A two-helix minibinder against a Pandoraea pnomenusa protease

The starting design was a 67-residue minibinder that laid two helices across a largely helical surface of its target, a TPR-containing Zn-dependent protease from Pandoraea pnomenusa. Every structure and binding effect described here was computed, not measured.

Target sequence, possibly one domain of the protein: MKRETQNLELASDEVRLLTEIAVVAIGRRDPDRARQLFAALCELRPDVDFPYIGLALALMSGGRAADAVKLLEEADRRFPNNAAIQTHLGMALLLNDRRTHSTAMLNRVVRRRDIGQQDKRLARALLLQPIPSYSTH

Starting binder: DDDDDDDDFTEELFAAVFLFYLILFISLIEKKSGKGGKKKEEELKQAPKVAKLMAVSFLRSFSDFFS

Modelled complex:
């Protein structure tokens, strides 16, 4: 019996639906729609890391890696020590041809003792990306 | 709150995110590795595994968002 069609959870249900649409837009290769939706989610829930990661993915998918780097640097300040943000920042830096910065960030993630093995595996996989033959430090 | 139907939804979300990460990661490998060879082929072979790990991590954050 449906007697409790209240608006008490409407904001939560609306945010969930909006997020699901934004994620599907990523899979449909519609980066402009995904960007608009995740940008709105960032404004609706500025205290959560997930919309920042989604927005960064939309920016990278749209060929705007430099903008994704700026966003993720801001998110890294807002959510310090967030391994998912740091790993995605490393990815955005690679796409933006900033390999030295990416390597430094990803090595920081790999050396952390406070994160799970899956986060480390992600960072290590990104570190295995080829870098041109230069002197290394 | 029954989340049985969410399993199908979660699988659709996973597929979307997985495909996105896979395409992005393959693009990164191809952009950087113009020379081909064993290293490029190994990275392409590993790309689905990396994409899966990233998609799982992403969806874990998604689930935590609504917990």
């Amino acid at each position: 019996m449906k007697r409790e069609t209240q608006n008490l959870e409407l904001a939560s249900d609306e945010v969930r639906l909006l997020t699901e649409i934004a994620v599907v837009a990523i899979g449909r290769r519609d980066p402009d729609r995904a960007r608009q939706l995740f940008a709105a989610l960032c404004e609706l829930r500025p205290d959560v890391d997930f919309p920042y990661i989604g927005l960064a993915l939309a920016l990278m998918s749209g060929g705007r890696a430099a903008d994704a780097v700026k966003l993720l640097e801001e998110a890294d300040r807002r959510f310090p020590n967030n391994a998912a943000i740091q790993t995605h920042l490393g990815m955005a830096l690679l796409l933006n041809d900033r390999r030295t910065h990416s390597t430094a960030m990803l090595n920081r993630v790999v050396r952390r003792r406070d994160i799970g093995q899956q986060d480390k595996r992600l960072a290590r996989a990104l570190l295995l990306q080829p870098i041109p033959s230069y002197s290394t430090h | 709150d029954d989340d049985d139907d969410d399993d199908d939804f979660t699988e659709e979300l996973f597929a979307a995110v997985f495909l996105f990460y896979l395409i992005l990661f393959i693009s990164l490998i191809e952009k950087k590795s113009g020379k081909g060879g064993k290293k490029k082929e190994e990275e392409l072979k590993q790309a689905p595994k990396v994409a899966k790990l990233m998609a799982v991590s992403f969806l874990r954050s998604f689930s935590d968002f609504f917990s």

The binder's first helix ran from Phe9, beside target Glu20, to Lys31, which formed a salt bridge with target Asp97. Between them, binder Tyr21 hydrogen-bonded to target His88. The second helix set Met54, Phe58, Phe62, Phe65 and Phe66 against mostly nonpolar target side chains. This design served as the first running best.

With p.Phe9Tyr + p.Phe58Asn in place, the binder was predicted to underperform the running best by a wide margin. Binder Phe58 had rested among target Val23, Phe50, Ile53 and Leu57, and the variant could not be placed reliably. A small polar amide probably suited that hydrophobic pocket poorly, although the mutation beside target Glu20 may have contributed.

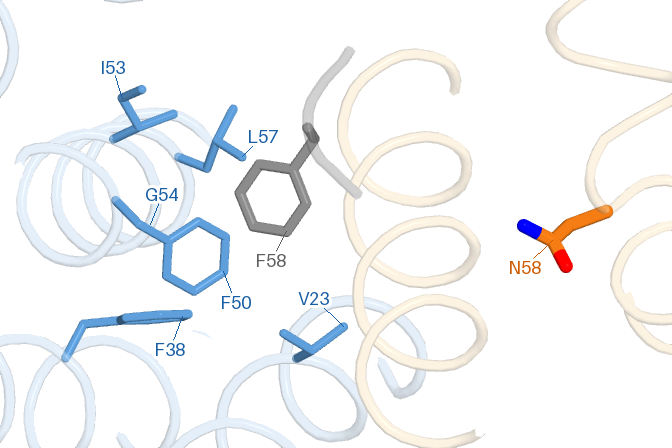
Binder p.Phe58Asn, overlaid on the earlier pose near target Val23, Phe50, Ile53 and Leu57, with the old side chain gray, the new one orange and target residues blue. Only one of the repeated predictions is pictured each time, with dashes for its possible hydrogen bonds; only those that persist from model to model count as bonds in the text.

For the p.Phe66Tyr variant, the predicted strength of binding persisted. The ring stayed against target Val15 and Arg16 and gained hydrogen bonds to their backbone, but lost contact with Thr19. The exchange brought no evident advantage and was not kept.

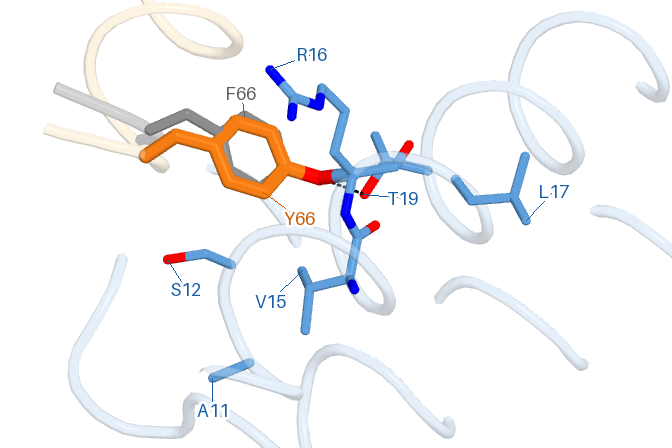
Binder p.Phe66Tyr beside target Val15, Arg16 and Thr19.

Applied to this binder, p.Glu43Asp yielded predicted binding equivalent to that of the running best. The glutamate had only grazed target Leu128, so little was lost when the shorter aspartate found no lasting partner. Binder Ser61 settled against target Phe50, but the running best stood.

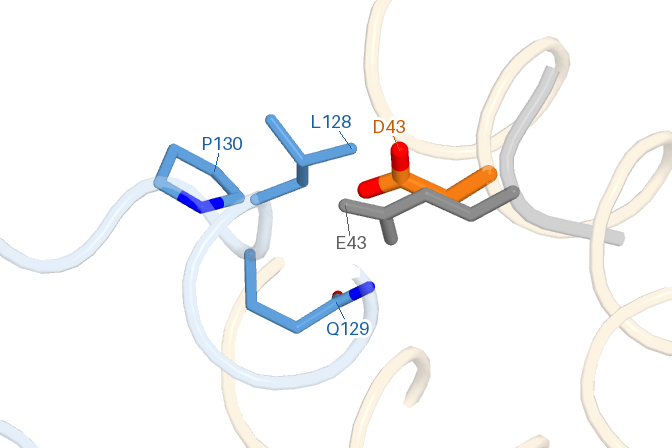
Binder p.Glu43Asp near target Leu128, Gln129 and Pro130.

The p.Ser61Ile variant was set against the running best, and its computed binding was found to be inferior. Serine had lightly touched target Phe50, whereas isoleucine left the binder without a dependable pose. There may have been too little room for a bulky, branched side chain, and serine stayed.

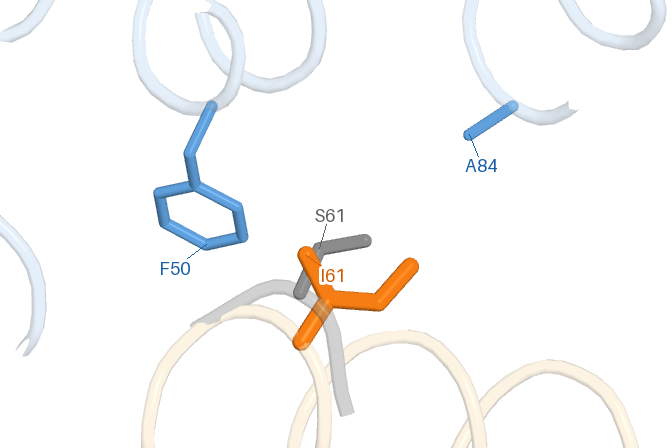
Binder p.Ser61Ile near target Phe50 and Ala84.

With p.Tyr21Asp + p.Ser61Asp in place, the modelled binder fell far short of the running best. Binder Tyr21 had leaned on target Leu57 and His88 as well as hydrogen-bonding to the histidine. The variant's placement was uncertain, but losing that ring and bringing two carboxylates toward nonpolar surface were both plausible costs. Neither mutation was retained.

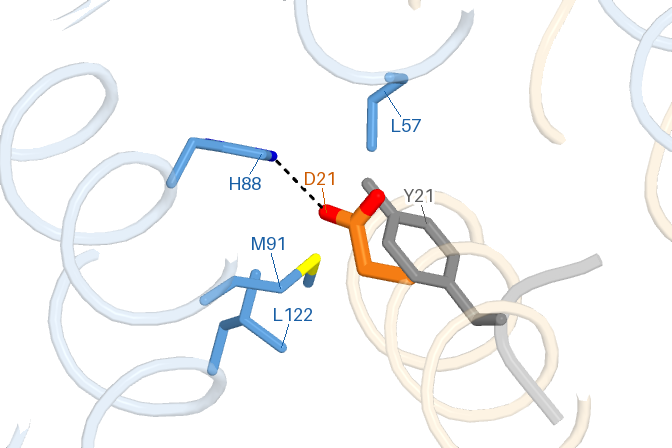
Binder p.Tyr21Asp near target Leu57, His88, Met91 and Leu122.

For the p.Lys35Glu + p.Met54Phe variant, the predicted strength of binding grew. Binder Phe54 kept methionine's contacts with target Met91 and Leu122 and also reached Thr87 and Leu126, while binder Phe25 gained contact with target Met91. Loop position 35 had no stable target partner before or after. Fuller packing by the ring was therefore the likelier explanation, though it was not tested alone. Both mutations entered the running best.

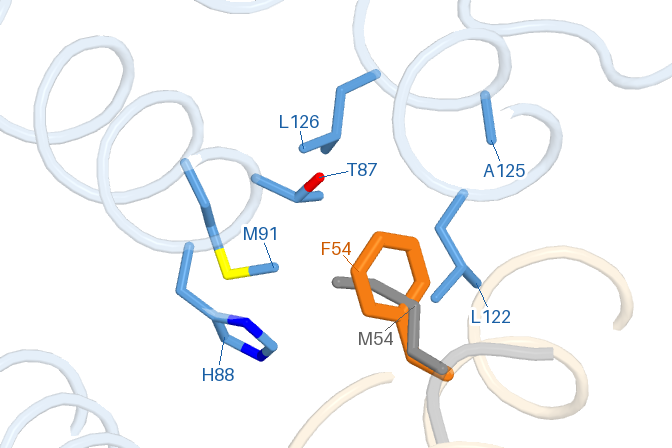
Binder p.Met54Phe among target Thr87, Met91, Leu122 and Leu126.

Applied to this new design, p.Val50Ile yielded a binder computed to be on a par with the running best. The longer side chain kept valine's contact with target Ala125 and extended to Gln129. Touching that polar neighbour apparently added little, and valine remained.

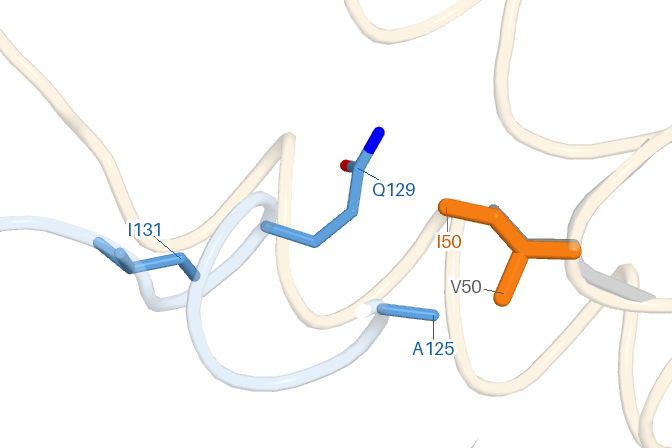
Binder p.Val50Ile beside target Ala125, Gln129 and Ile131.

Set against the running best, the p.Lys31His variant was indistinguishable in predicted binding. Lysine's salt bridge to target Asp97 and hydrogen bond to the Leu95 backbone gave way to glancing contacts, and binder Leu24 lost target Met91. The polar links seemed dispensable, perhaps because water competed for them. The mutation was not adopted.

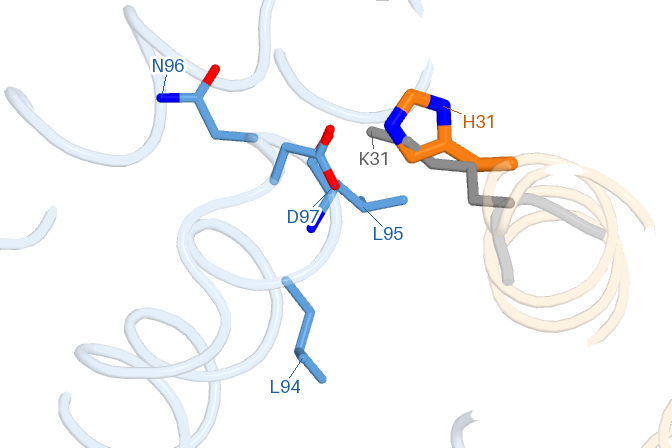
Binder p.Lys31His near target Leu94, Leu95 and Asp97.

With p.Phe20Val + p.Lys49Leu in place, the binder was predicted to outbind the running best. Binder Val20 still met target Ile26 and Leu57, though no longer Ser61, and binder Leu49 reached target Ile131 where lysine had made no lasting contact. Nearby, binder Leu24 shifted from target Met91 and Leu95 to Met60, and binder Phe25 gained target Leu128. The new hydrophobic contact, an easier fit for the first helix, or both could have helped. The pair was carried forward.

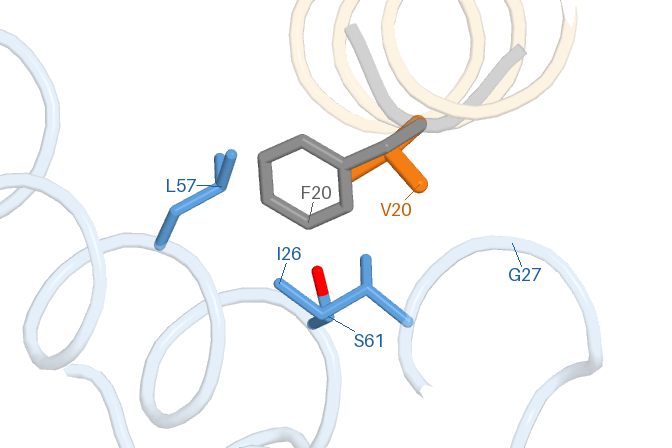
Binder p.Phe20Val beside target Ile26, Leu57 and Ser61.

For the p.Phe9Thr + p.Ala16Phe variant, the computed strength of binding shrank sharply. Binder Thr9 scarcely reached target Glu20, where the ring had rested. At position 16, alanine had just brushed target Val23 and Gly27, whereas phenylalanine pressed on Val24, Gly27 and Arg28. Distant contacts also disappeared, including binder Phe65 with target Arg45, suggesting that the added bulk shifted the binder. The two effects could not be separated, and both mutations were dropped.

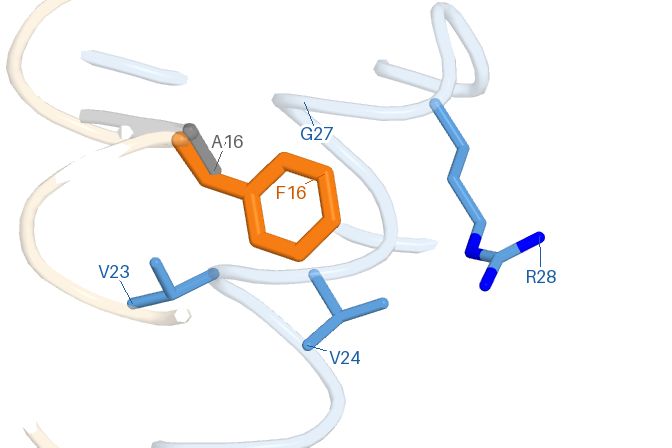
Binder p.Ala16Phe against target Val23, Val24, Gly27 and Arg28.

Applied to the running best, p.Lys31Leu + p.Phe58Trp yielded a binder predicted to be looser. Binder Leu31 kept contact with target Leu95 but could not form the salt bridge. Binder Trp58 reached target Phe38 and hydrogen-bonded to the Phe50 backbone, yet lost Leu57, and neighbouring contacts rearranged. Since histidine had given up the same salt bridge without penalty, the larger ring was the likelier cause. Neither mutation was kept.

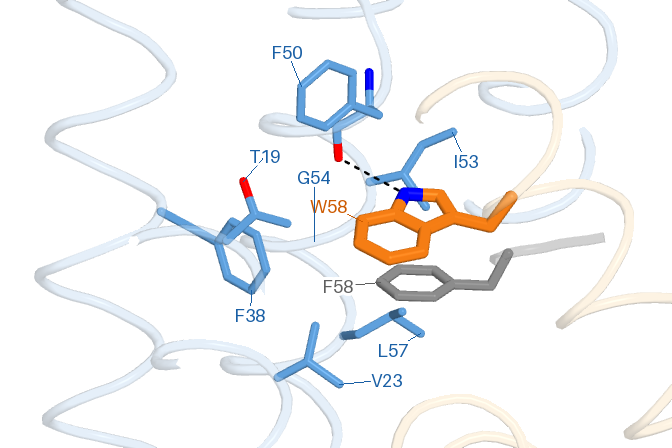
Binder p.Phe58Trp among target Val23, Phe38, Phe50, Ile53 and Leu57.

The p.Val20Asn + p.Phe65Lys variant was compared with the running best, and its predicted binding was far inferior. Binder Val20 had covered target Ile26 and Leu57, while binder Phe65 had nestled among target Val15, Arg45, Val48, Phe50 and Pro51. No trustworthy pose emerged. Both mutations put polar groups at hydrophobic patches, and the lysine may also have been repelled by Arg45. The variant was discarded.

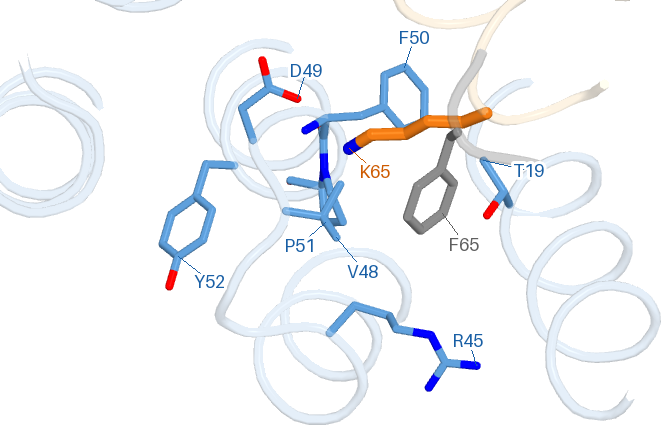
Binder p.Phe65Lys, overlaid on the earlier pose near target Arg45, Val48, Phe50 and Pro51.

With p.Leu13Gly + p.Leu53Tyr in place, the modelled binder appeared to match the running best. Glycine largely surrendered leucine's contact with target Val23, but binder Phe9 moved onto that residue, possibly compensating. Binder Tyr53 stayed against target Arg121 and lost Ile131. Both leucines remained in the running best.

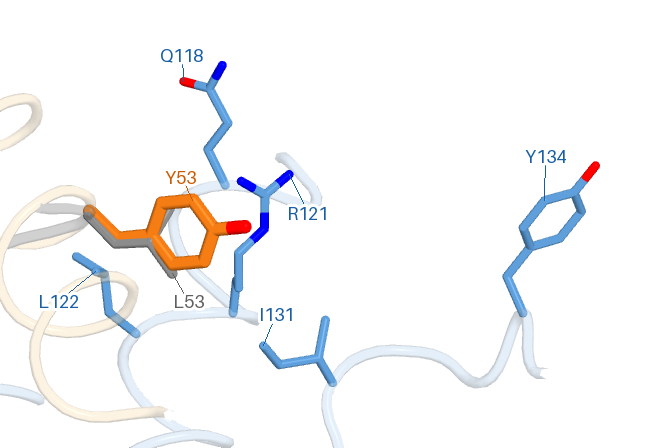
Binder p.Leu53Tyr near target Gln118, Arg121 and Ile131.

For the p.Leu13Val + p.Phe65His variant, the expected strength of binding shrank. Binder position 13 traded target Val23 for Glu20, and His65 kept only target Val48 from the pocket that phenylalanine had filled. Position 13 had tolerated even glycine in another pairing, so the smaller, more polar ring was the more probable liability. The pair was set aside.

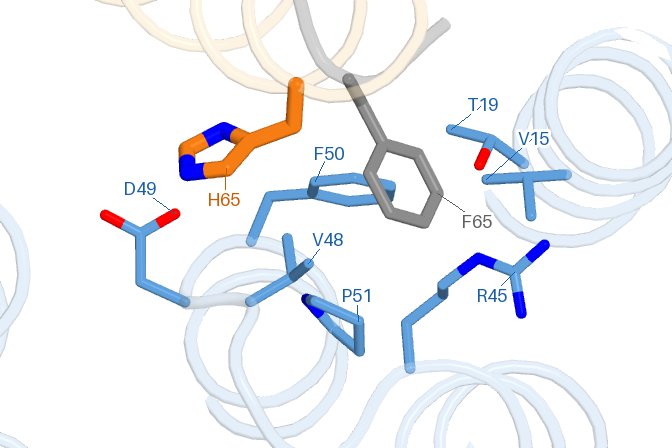
Binder p.Phe65His near target Val15, Arg45, Val48 and Phe50.

Applied to the running best, p.Leu53Asp yielded a binder of equivalent predicted affinity. Leucine's packing against target Arg121 and Ile131 was replaced by a salt bridge to Arg121. Arginine offers both a hydrocarbon stem and a charged tip, which may explain why leucine, tyrosine and aspartate all served here. The running best was unchanged.

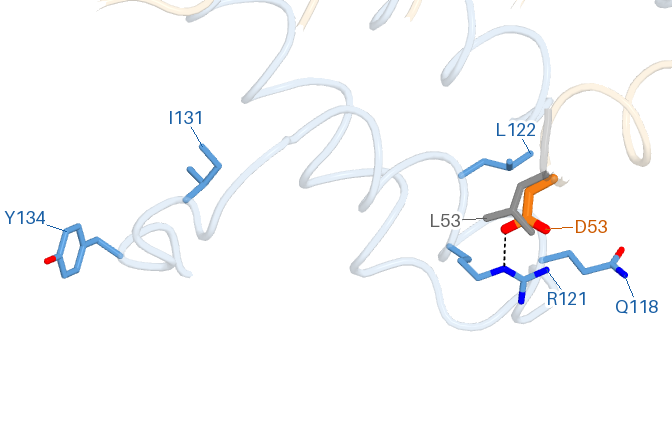
Binder p.Leu53Asp near target Arg121 and Ile131.

The p.Leu28Ile variant was set against the running best, and its computed binding was found to be superior. Both isomers lay against target Leu94 and Leu95, so the contacts did not explain the gain, although branching closer to the backbone may have improved the fit. The mutation was kept.

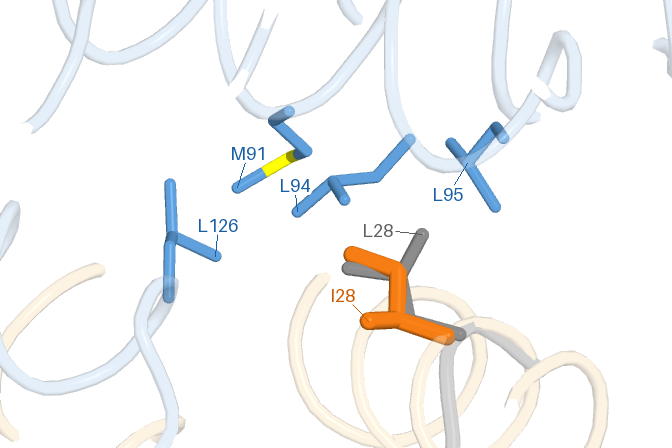
Binder p.Leu28Ile beside target Met91, Leu94, Leu95 and Leu126.

The best design overall thus carried p.Phe20Val + p.Leu28Ile + p.Lys35Glu + p.Lys49Leu + p.Met54Phe. It was predicted to bind far better than the starting design, and its interface was modelled with confidence.

Final binder: DDDDDDDDFTEELFAAVFLVYLILFISIIEKKSGEGGKKKEEELKQAPLVAKLFAVSFLRSFSDFFS

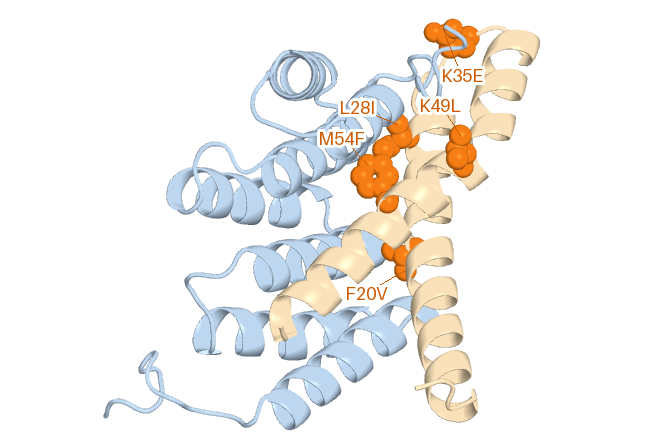
The final complex, with the target pale blue, the binder pale orange and side chains that differ from the start as orange spheres.

Against this target, the predictions favored a hydrophobic face with closely fitted side chains. On the binder's second helix, that meant phenylalanine at 54 against target Met91 and Leu122, at 58 against Val23, Phe50 and Leu57, and at 65 against Val15, Val48 and Phe50. Binder Phe62 and either phenylalanine or tyrosine at 66 completed the aromatic row. On the first helix, the favored arrangement placed Val20 against target Ile26 and Leu57, Tyr21 against His88, and Ile28 against Leu94 and Leu95, supported by binder Leu24 and Phe25. Only the benefit of Ile28 was isolated, since Phe54 arrived with Glu35 and Val20 with Leu49.

Binder positions 13, 31, 43, 50 and 53 allowed some latitude, and new hydrogen bonds or salt bridges brought no predicted gain. The predictions favored keeping position 61 small and, on the less certain evidence of paired mutations, avoiding bulk at 16, replacement of Phe9, tryptophan at 58, and strongly polar or charged replacements at 20, 21, 58 and 65.